# A minibinder interface with a Ferrimonas polyketide cyclase

The target is a Ferrimonas protein annotated as polyketide cyclase / dehydrase and lipid transport.

Target sequence: MGETTIAPSLGDTLMMKYQHKVSLNADIQTVCRLFSEHQSLKQWQPELHEVTPLIGVPGEQGSTCFMEYRLGLFQFLVLKTIVTNHPPKTFVATYQIHNIWNQKKSHFVRLDEHRTRWVLVSEFRFNGIMKLVGFFFPLLFRYTTSRYMKQFQSYIDRQHCDSASTDLSKLNSK

Starting binder sequence: MFFGLAFGGILALAAYEAALKRKKYKHVPPMVPLPHFTPESSELFLKWSSAFLDKKEEERRRQ

Folding the sequences together gives this model.
Amino acid sequence: MGETTIAPSLGDTLMMKYQHKVSLNADIQTVCRLFSEHQSLKQWQPELHEVTPLIGVPGEQGSTCFMEYRLGLFQFLVLKTIVTNHPPKTFVATYQIHNIWNQKKSHFVRLDEHRTRWVLVSEFRFNGIMKLVGFFFPLLFRYTTSRYMKQFQSYIDRQHCDSASTDLSKLNSK
Amino acid sequence: MFFGLAFGGILALAAYEAALKRKKYKHVPPMVPLPHFTPESSELFLKWSSAFLDKKEEERRRQ
Repeated sequence: MGETTIAPSLGDTLMMKYQHKVSLNADIQTVCRLFSEHQSLKQWQPELHEVTPLIGVPGEQGSTCFMEYRLGLFQFLVLKTIVTNHPPKTFVATYQIHNIWNQKKSHFVRLDEHRTRWVLVSEFRFNGIMKLVGFFFPLLFRYTTSRYMKQFQSYIDRQHCDSASTDLSKLNSK
Repeated sequence: MFFGLAFGGILALAAYEAALKRKKYKHVPPMVPLPHFTPESSELFLKWSSAFLDKKEEERRRQ
């Protein structure tokens, strides 16, 4: 643990940061294409109902859109901003719902011609009453990051019908 | 109860707080990318989301 706990900004916000790594069963160019493609967002995020572009060209750096999520009876609007889109090394996007903010920094590393490592640093910041929620329920926000990555991983697996060729690889890479 | 349901409730609480503050704002600044979290970005979210939802409601009534 280095000095990754950034000194809390003088009581104004609460910050939490998580890092996760998963393996993806696709070549790095396919992964980066599908990850940045706005049209596929609804295909790998089942709770995502609609994406409305607001600024810029969808999927490109600087673009902004509203994302409408539906989770059971709950509906909410998320403002997404693409901060950086420099494949494969850096993809940075931010997500905001009023007093909750999240930055996801992704980079991809080739493992071999058919597999890619995804490293994600997810940072949450909270203001107002949401600081209490972040303080008392940090594991839920860690879970959302893991679920986000699993959704994309599952999407990648559905795009490739090479599960037979990867079965032995999964056993060997244990 | 799954973590997904608890997470949905928390996000709904944040969205509910925003909904309580929803109104027709007199001065809605032009949209710009918001890469940073500031008190101003939270207020901009309210103004932009309120205008966006008003526009969607108006479009729905025309159909």

All structures and effects on binding described here come from a prediction model rather than from laboratory tests.

## Helix 2 and the target's strands

The first mutant changes phenylalanine 45 to tyrosine, and its predicted affinity about equals that of the running best, the starting design. In binder helix 2, Phe45 rests against the target's Phe66, Leu79, Gln96, Ile97 and His98. Tyrosine keeps these contacts and adds a hydrogen bond to the backbone of target Leu77. The shared ring seems to matter more than the hydroxyl, and Phe45 stays.

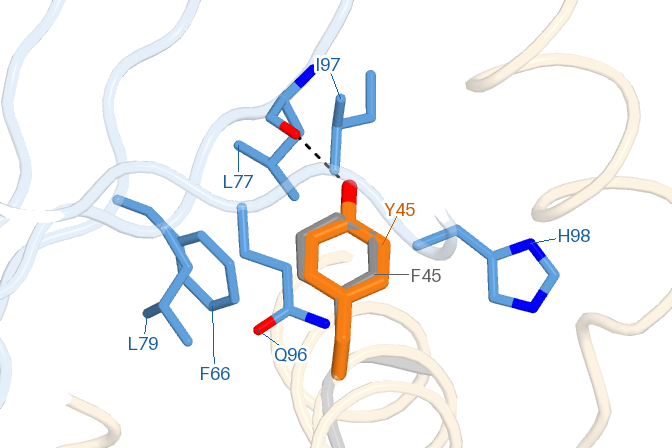
Phenylalanine 45 to tyrosine, with the old side chain in gray, the new one in orange and target residues, including Phe66, Leu77 and His98, in blue. Dashes in these pictures mark polar contacts in a single prediction; the description keeps to bonds found in a majority of the models.

The thing to know about phenylalanine 45 to isoleucine is that it weakens the predicted interaction with the target. Isoleucine still meets target Leu79 and Gln96 but loses Phe66, Ile97 and His98, and the binder's Ser41 loses its hydrogen bond to Gln96. A short, branched side chain probably cannot span the surface that a ring covers.

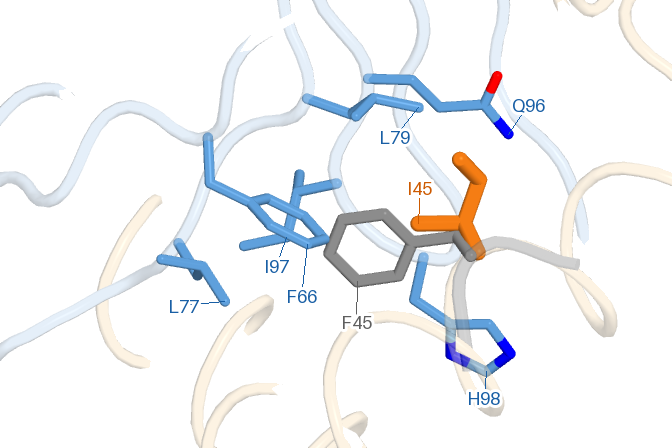
Phenylalanine 45 to isoleucine, beside target Phe66, Leu79, Gln96 and His98.

Changing phenylalanine 52 to tyrosine likely makes the binder neither tighter nor looser than the running best. Further along helix 2, either ring lies against the target's Thr52, Phe66 and Leu77. The hydroxyl adds a hydrogen bond to that threonine, which may only repay the cost of shedding water. The binder keeps Phe52.

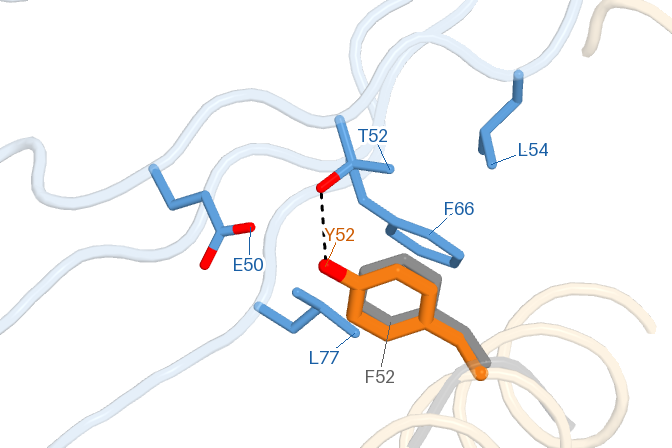
Phenylalanine 52 to tyrosine, beside target Thr52, Phe66 and Leu77.

## The binder's loops and the start of helix 1

The computed affinity with valine 32 to alanine matches that of the running best. This residue sits in the long loop between the binder's helices and only grazes target Ile55 in either form, so trimming it removes little from the interface. Valine stays.

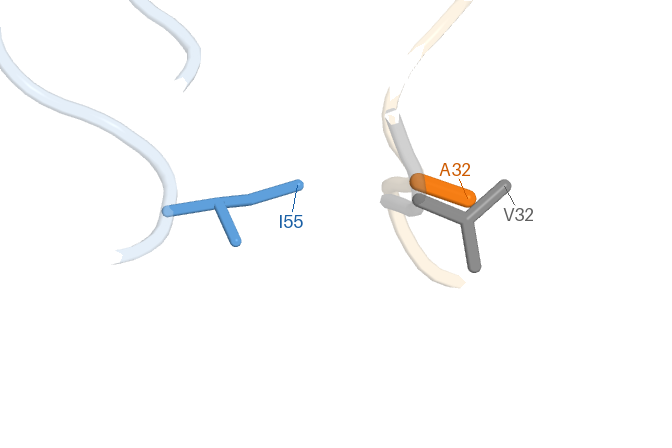
Valine 32 to alanine, beside target Ile55.

Changing isoleucine 10 to phenylalanine leaves the modelled interaction essentially alone. Near the start of binder helix 1, Ile10 meets a hydrophobic patch formed by the target's Val133, Phe137 and Leu140. Phenylalanine extends this to Phe141, while the binder's Phe3 comes away from Leu140. The gain and loss may cancel, and the substitution is not kept.

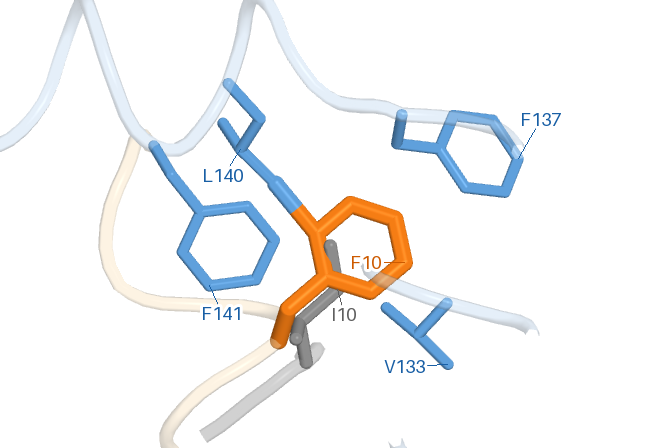
Isoleucine 10 to phenylalanine, beside target Val133, Phe137, Leu140 and Phe141.

Alanine 6 to glycine is expected to make the binder neither tighter nor looser. In the binder's N-terminal loop, the alanine methyl sits against target Leu140. Glycine hardly reaches that leucine, and binder Phe3 loses touch with it too. These contacts appear dispensable, but removing them brings no benefit, so alanine remains.

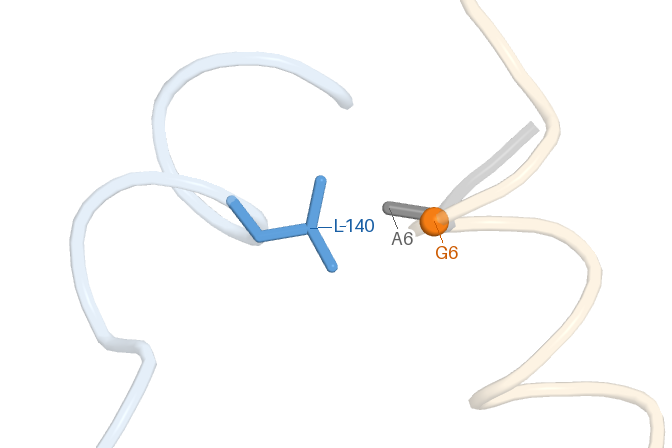
Alanine 6 to glycine, beside target Leu140.

The predicted affinity conferred by isoleucine 10 to proline exceeds that of the running best. Proline gives up target Val133 and Phe137, keeps Leu140 and picks up Phe141. Elsewhere, binder Phe45 gains target Leu77 and binder Phe3 loses target Tyr143.

The contacts alone do not explain the gain, since phenylalanine also reaches Phe141. Proline restricts the backbone and is often well tolerated in the first turn of a helix, so it may help set the start of helix 1 against the target. The Pro10 mutant becomes the running best.

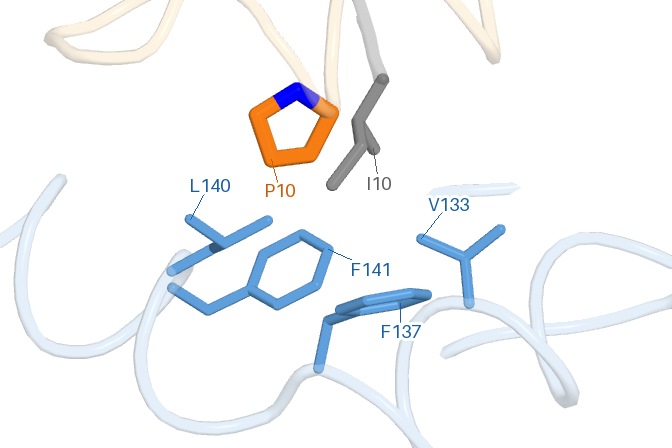
Isoleucine 10 to proline, beside target Val133, Phe137, Leu140 and Phe141.

## The aromatic face of helix 2

With Pro10 in place, phenylalanine 52 to tyrosine again leaves the predicted interaction much as it is. The ring keeps the target's Thr52, Phe66 and Leu77, and the hydroxyl bonds to the threonine as before. In both backgrounds the extra polar group appears optional, and the binder retains Phe52.

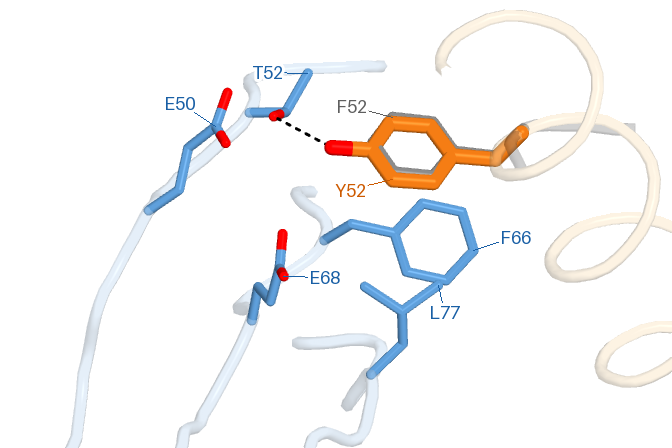
Phenylalanine 52 to tyrosine in the Pro10 binder, beside target Thr52, Phe66 and Leu77.

Phenylalanine 45 to lysine likely makes the binder far looser than the running best. Phe45 now lies among the target's Phe66, Leu77, Leu79, Gln96, Ile97 and His98. With lysine, the model cannot place the binder reliably, so there are no new contacts to compare. A plausible cause is that a flexible, charged chain replaces a ring in a largely nonpolar site, with no acidic partner among those residues.

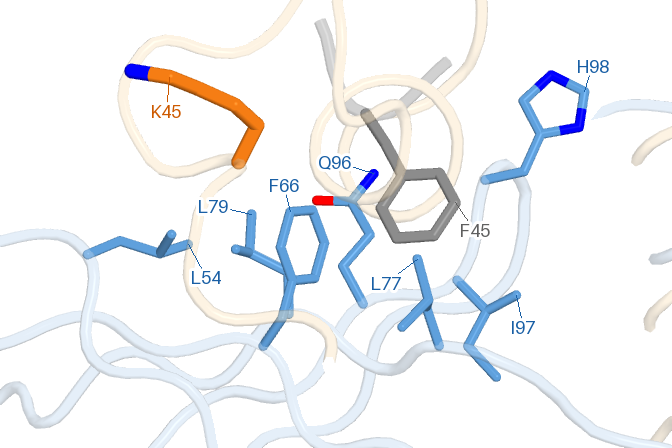
Phenylalanine 45 to lysine, with the mutant laid onto the earlier design's pose, beside target Phe66, Leu77, Leu79 and Ile97.

## Helix 1 and its flanking loops

The affinity expected from alanine 12 to glycine is level with that of the running best. Ala12, in binder helix 1, leans on target Phe74, which glycine only brushes. Meanwhile binder Phe7 gains target Glu47 and Leu71, and binder Pro33 gains target Ile55. The methyl seems to contribute little, or these gains offset its loss. Alanine stays.

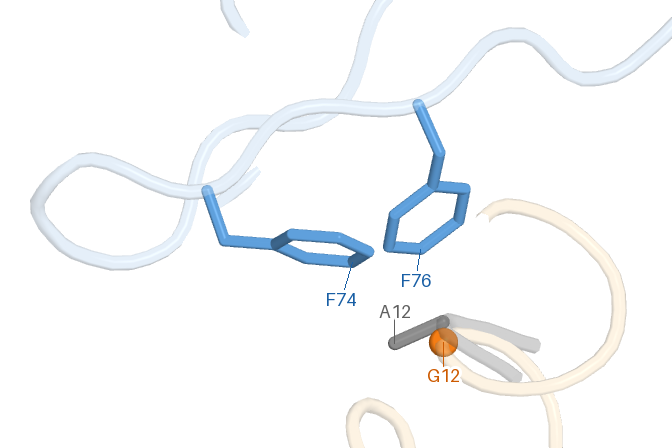
Alanine 12 to glycine, beside target Phe74 and Phe76.

Alanine 12 to methionine also leaves the computed interaction about where it is. The longer, flexible side chain keeps target Phe74 and reaches Leu71, but is not carried forward. Since neither shrinking nor enlarging it matters much, position 12 appears to be a permissive edge of the interface.

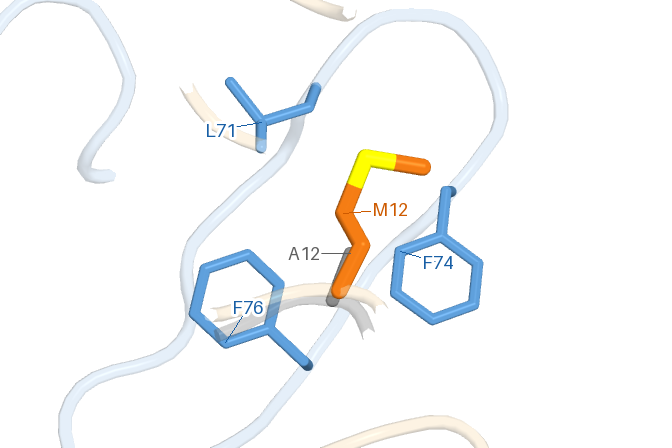
Alanine 12 to methionine, beside target Leu71, Phe74 and Phe76.

Glycine 8 to phenylalanine probably leaves the binder neither tighter nor looser. Just ahead of helix 1, Gly8 scarcely meets target Leu71. The new ring lies against the target's Glu47, Leu71 and Arg147, and binder Phe7 also gains Arg147. This partly charged surface may offer little reward for covering it with a nonpolar ring, and glycine remains.

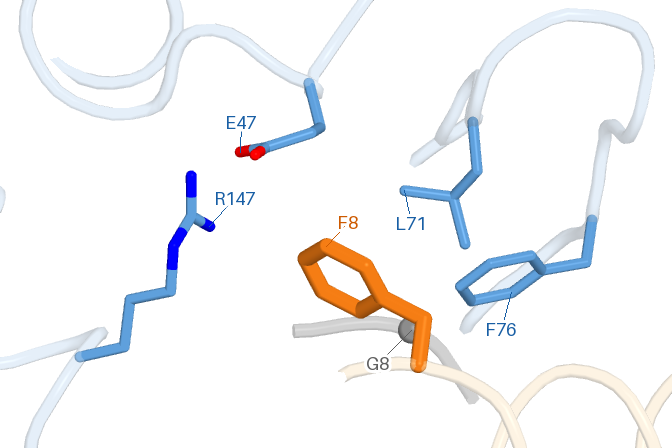
Glycine 8 to phenylalanine, beside target Glu47, Leu71 and Arg147.

The predicted affinity with proline 35 to phenylalanine trails that of the running best by a wide margin. Pro35, in the binder's long loop, makes only glancing contact with target Val83, Thr94 and Trp101, and the mutant yields no trustworthy bound arrangement. Such light contacts do not explain so large a loss. Proline may hold the loop in shape for its neighbors, or the bulky ring may simply not fit.

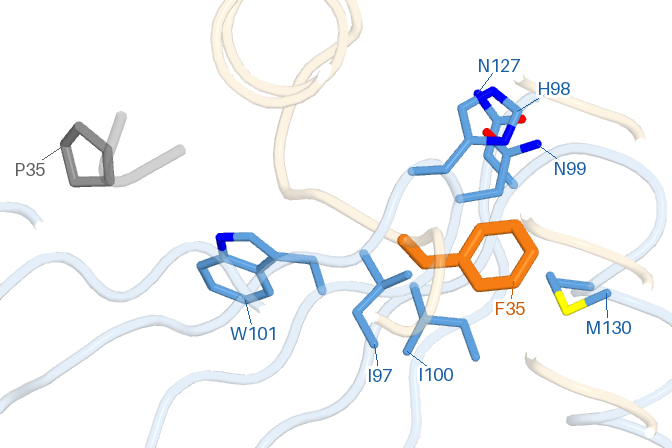
Proline 35 to phenylalanine, with the mutant laid onto the earlier design's pose, near target Ile100, Trp101 and Asn127.

Alanine 18 to glutamate weakens the modelled interaction with the target. Ala18 in binder helix 1 fits against target His98, whereas glutamate finds no lasting partner. The binder shifts, with its Leu11 and Ala15 leaving target Phe76 and its Ala14 leaving target Met130. A larger, charged side chain seems to keep this face of the helix from seating closely.

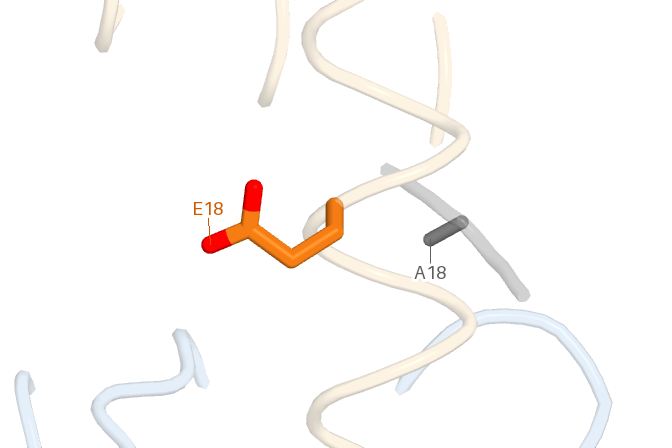
Alanine 18 to glutamate, with the old binder laid onto the new pose and no target residue close enough to be drawn.

## The helices around target Ile97

Phenylalanine 45 to leucine likely makes the binder looser than the running best. Leucine keeps target Phe66, Leu79, Gln96 and Ile97 but lets go of Leu77 and His98. The binder shifts here too, and helix 1 trades its contacts with target Phe76 for others, including Phe137. Together with the isoleucine result, this suggests that hydrophobicity is not enough and the site needs the breadth of an aromatic ring.

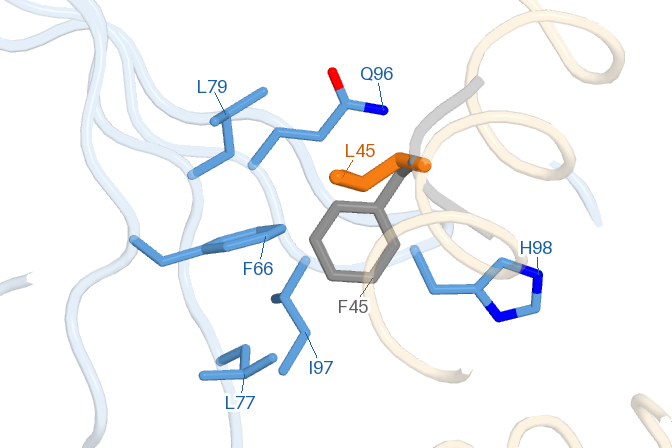
Phenylalanine 45 to leucine, beside target Phe66, Leu77, Leu79 and His98.

The computed affinity conferred by leucine 11 to tyrosine surpasses that of the running best. Leu11 in binder helix 1 touches the target's Phe76 and Ile97. Tyrosine keeps both, extends to Ile100 and Phe124, and forms a hydrogen bond with Asn102. The ring probably fills nonpolar space that leucine leaves open, while its hydroxyl finds a polar partner, though the two effects are not tested separately.

Elsewhere, binder Phe7 gains target Arg147, while binder Phe37 loses target Gln96, Asn99 and Phe126. The mutant carrying Pro10 and Tyr11 becomes the running best.

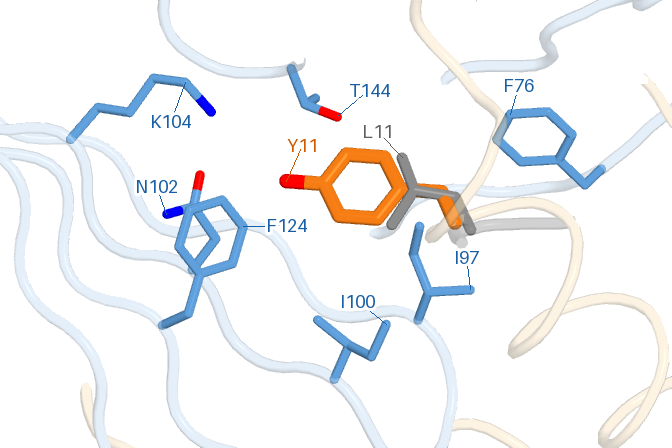
Leucine 11 to tyrosine, beside target Phe76, Ile97, Ile100, Asn102 and Phe124.

## The long loop and the patch at target Leu140

Leucine 34 to tryptophan leaves the predicted interaction broadly unchanged. The binder's Leu34 nestles against target Leu79 and Gln96, and its backbone forms hydrogen bonds with Thr81 and Thr94. Tryptophan retains only slight contact with Thr81. However, binder Pro35 gains target Val83 and a backbone hydrogen bond to Trp101, and binder Phe37 regains target Phe126. The loop seems to compensate by gripping elsewhere, and leucine stays.

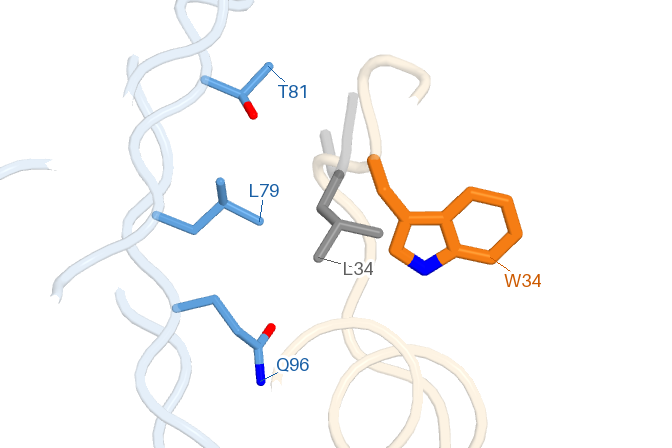
Leucine 34 to tryptophan, beside target Leu79, Thr81 and Gln96.

Proline 10 to tyrosine is expected to give a looser binder than the running best. Tyrosine keeps proline's contacts with target Leu140 and Phe141, adds Ile100, Phe124 and Thr144, and forms a hydrogen bond with Thr144. But binder Tyr11 loses target Ile100, and binder Phe7 loses target Arg147. The adjacent tyrosines may compete for space, and proline's backbone constraint is gone, either of which could outweigh the added contacts. Pro10 stays.

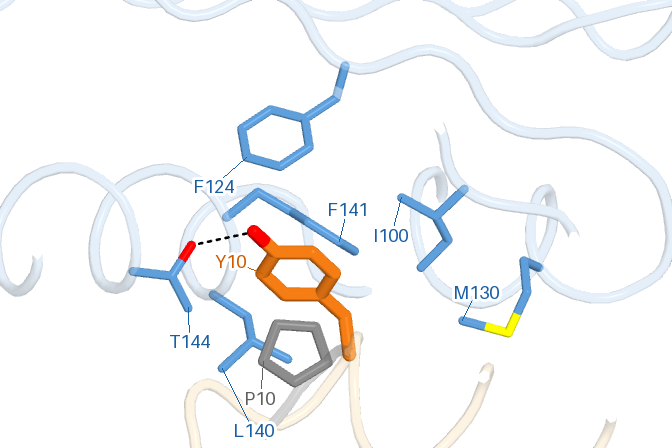
Proline 10 to tyrosine, beside target Ile100, Phe124, Leu140, Phe141 and Thr144.

## The whole interface

The best design overall carries isoleucine 10 to proline and leucine 11 to tyrosine. It is predicted to bind better than the starting design, and its interface is modelled with confidence.

Final binder sequence: MFFGLAFGGPYALAAYEAALKRKKYKHVPPMVPLPHFTPESSELFLKWSSAFLDKKEEERRRQ

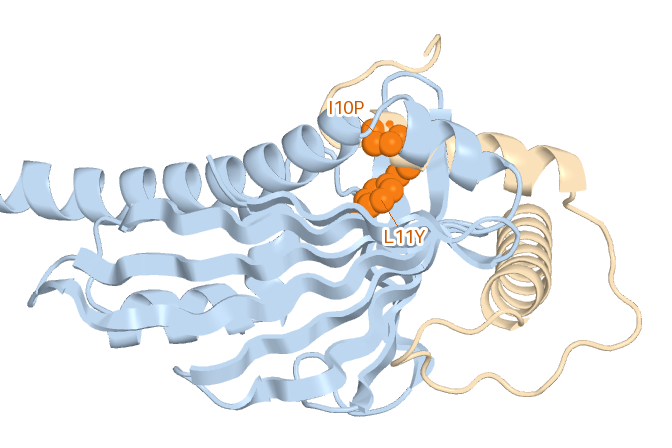
The final complex, with the target in pale blue, the binder in pale orange and the side chains that differ from the start as orange spheres.

## What this target wants from a binder

The predictions favor an aromatic ring at binder position 45, against the target's Phe66, Leu77, Leu79 and Gln96 through His98. Phenylalanine and tyrosine serve about equally there, as they do at binder position 52. In helix 1 they favor proline at 10, beside target Leu140 and Phe141, and tyrosine at 11, reaching target Ile100, Phe124 and Asn102. They also favor keeping the small Ala18 against target His98 and Pro35 in the long loop.

In the final model, binder Glu17 and Ser42 form hydrogen bonds with target Asn99, and binder Lys56 forms salt bridges with target Glu50 and Glu68, although no mutant tests their importance. Binder positions 6, 8, 12, 32 and 34 tolerate the substitutions tried without a predicted gain.

The predictions argue against aliphatic side chains and especially lysine at binder position 45, phenylalanine at 35, glutamate at 18, and tyrosine at 10 next to Tyr11. Added bulk or hydrogen bonds seem to help only where they suit the target's surface and leave neighboring binder residues well seated.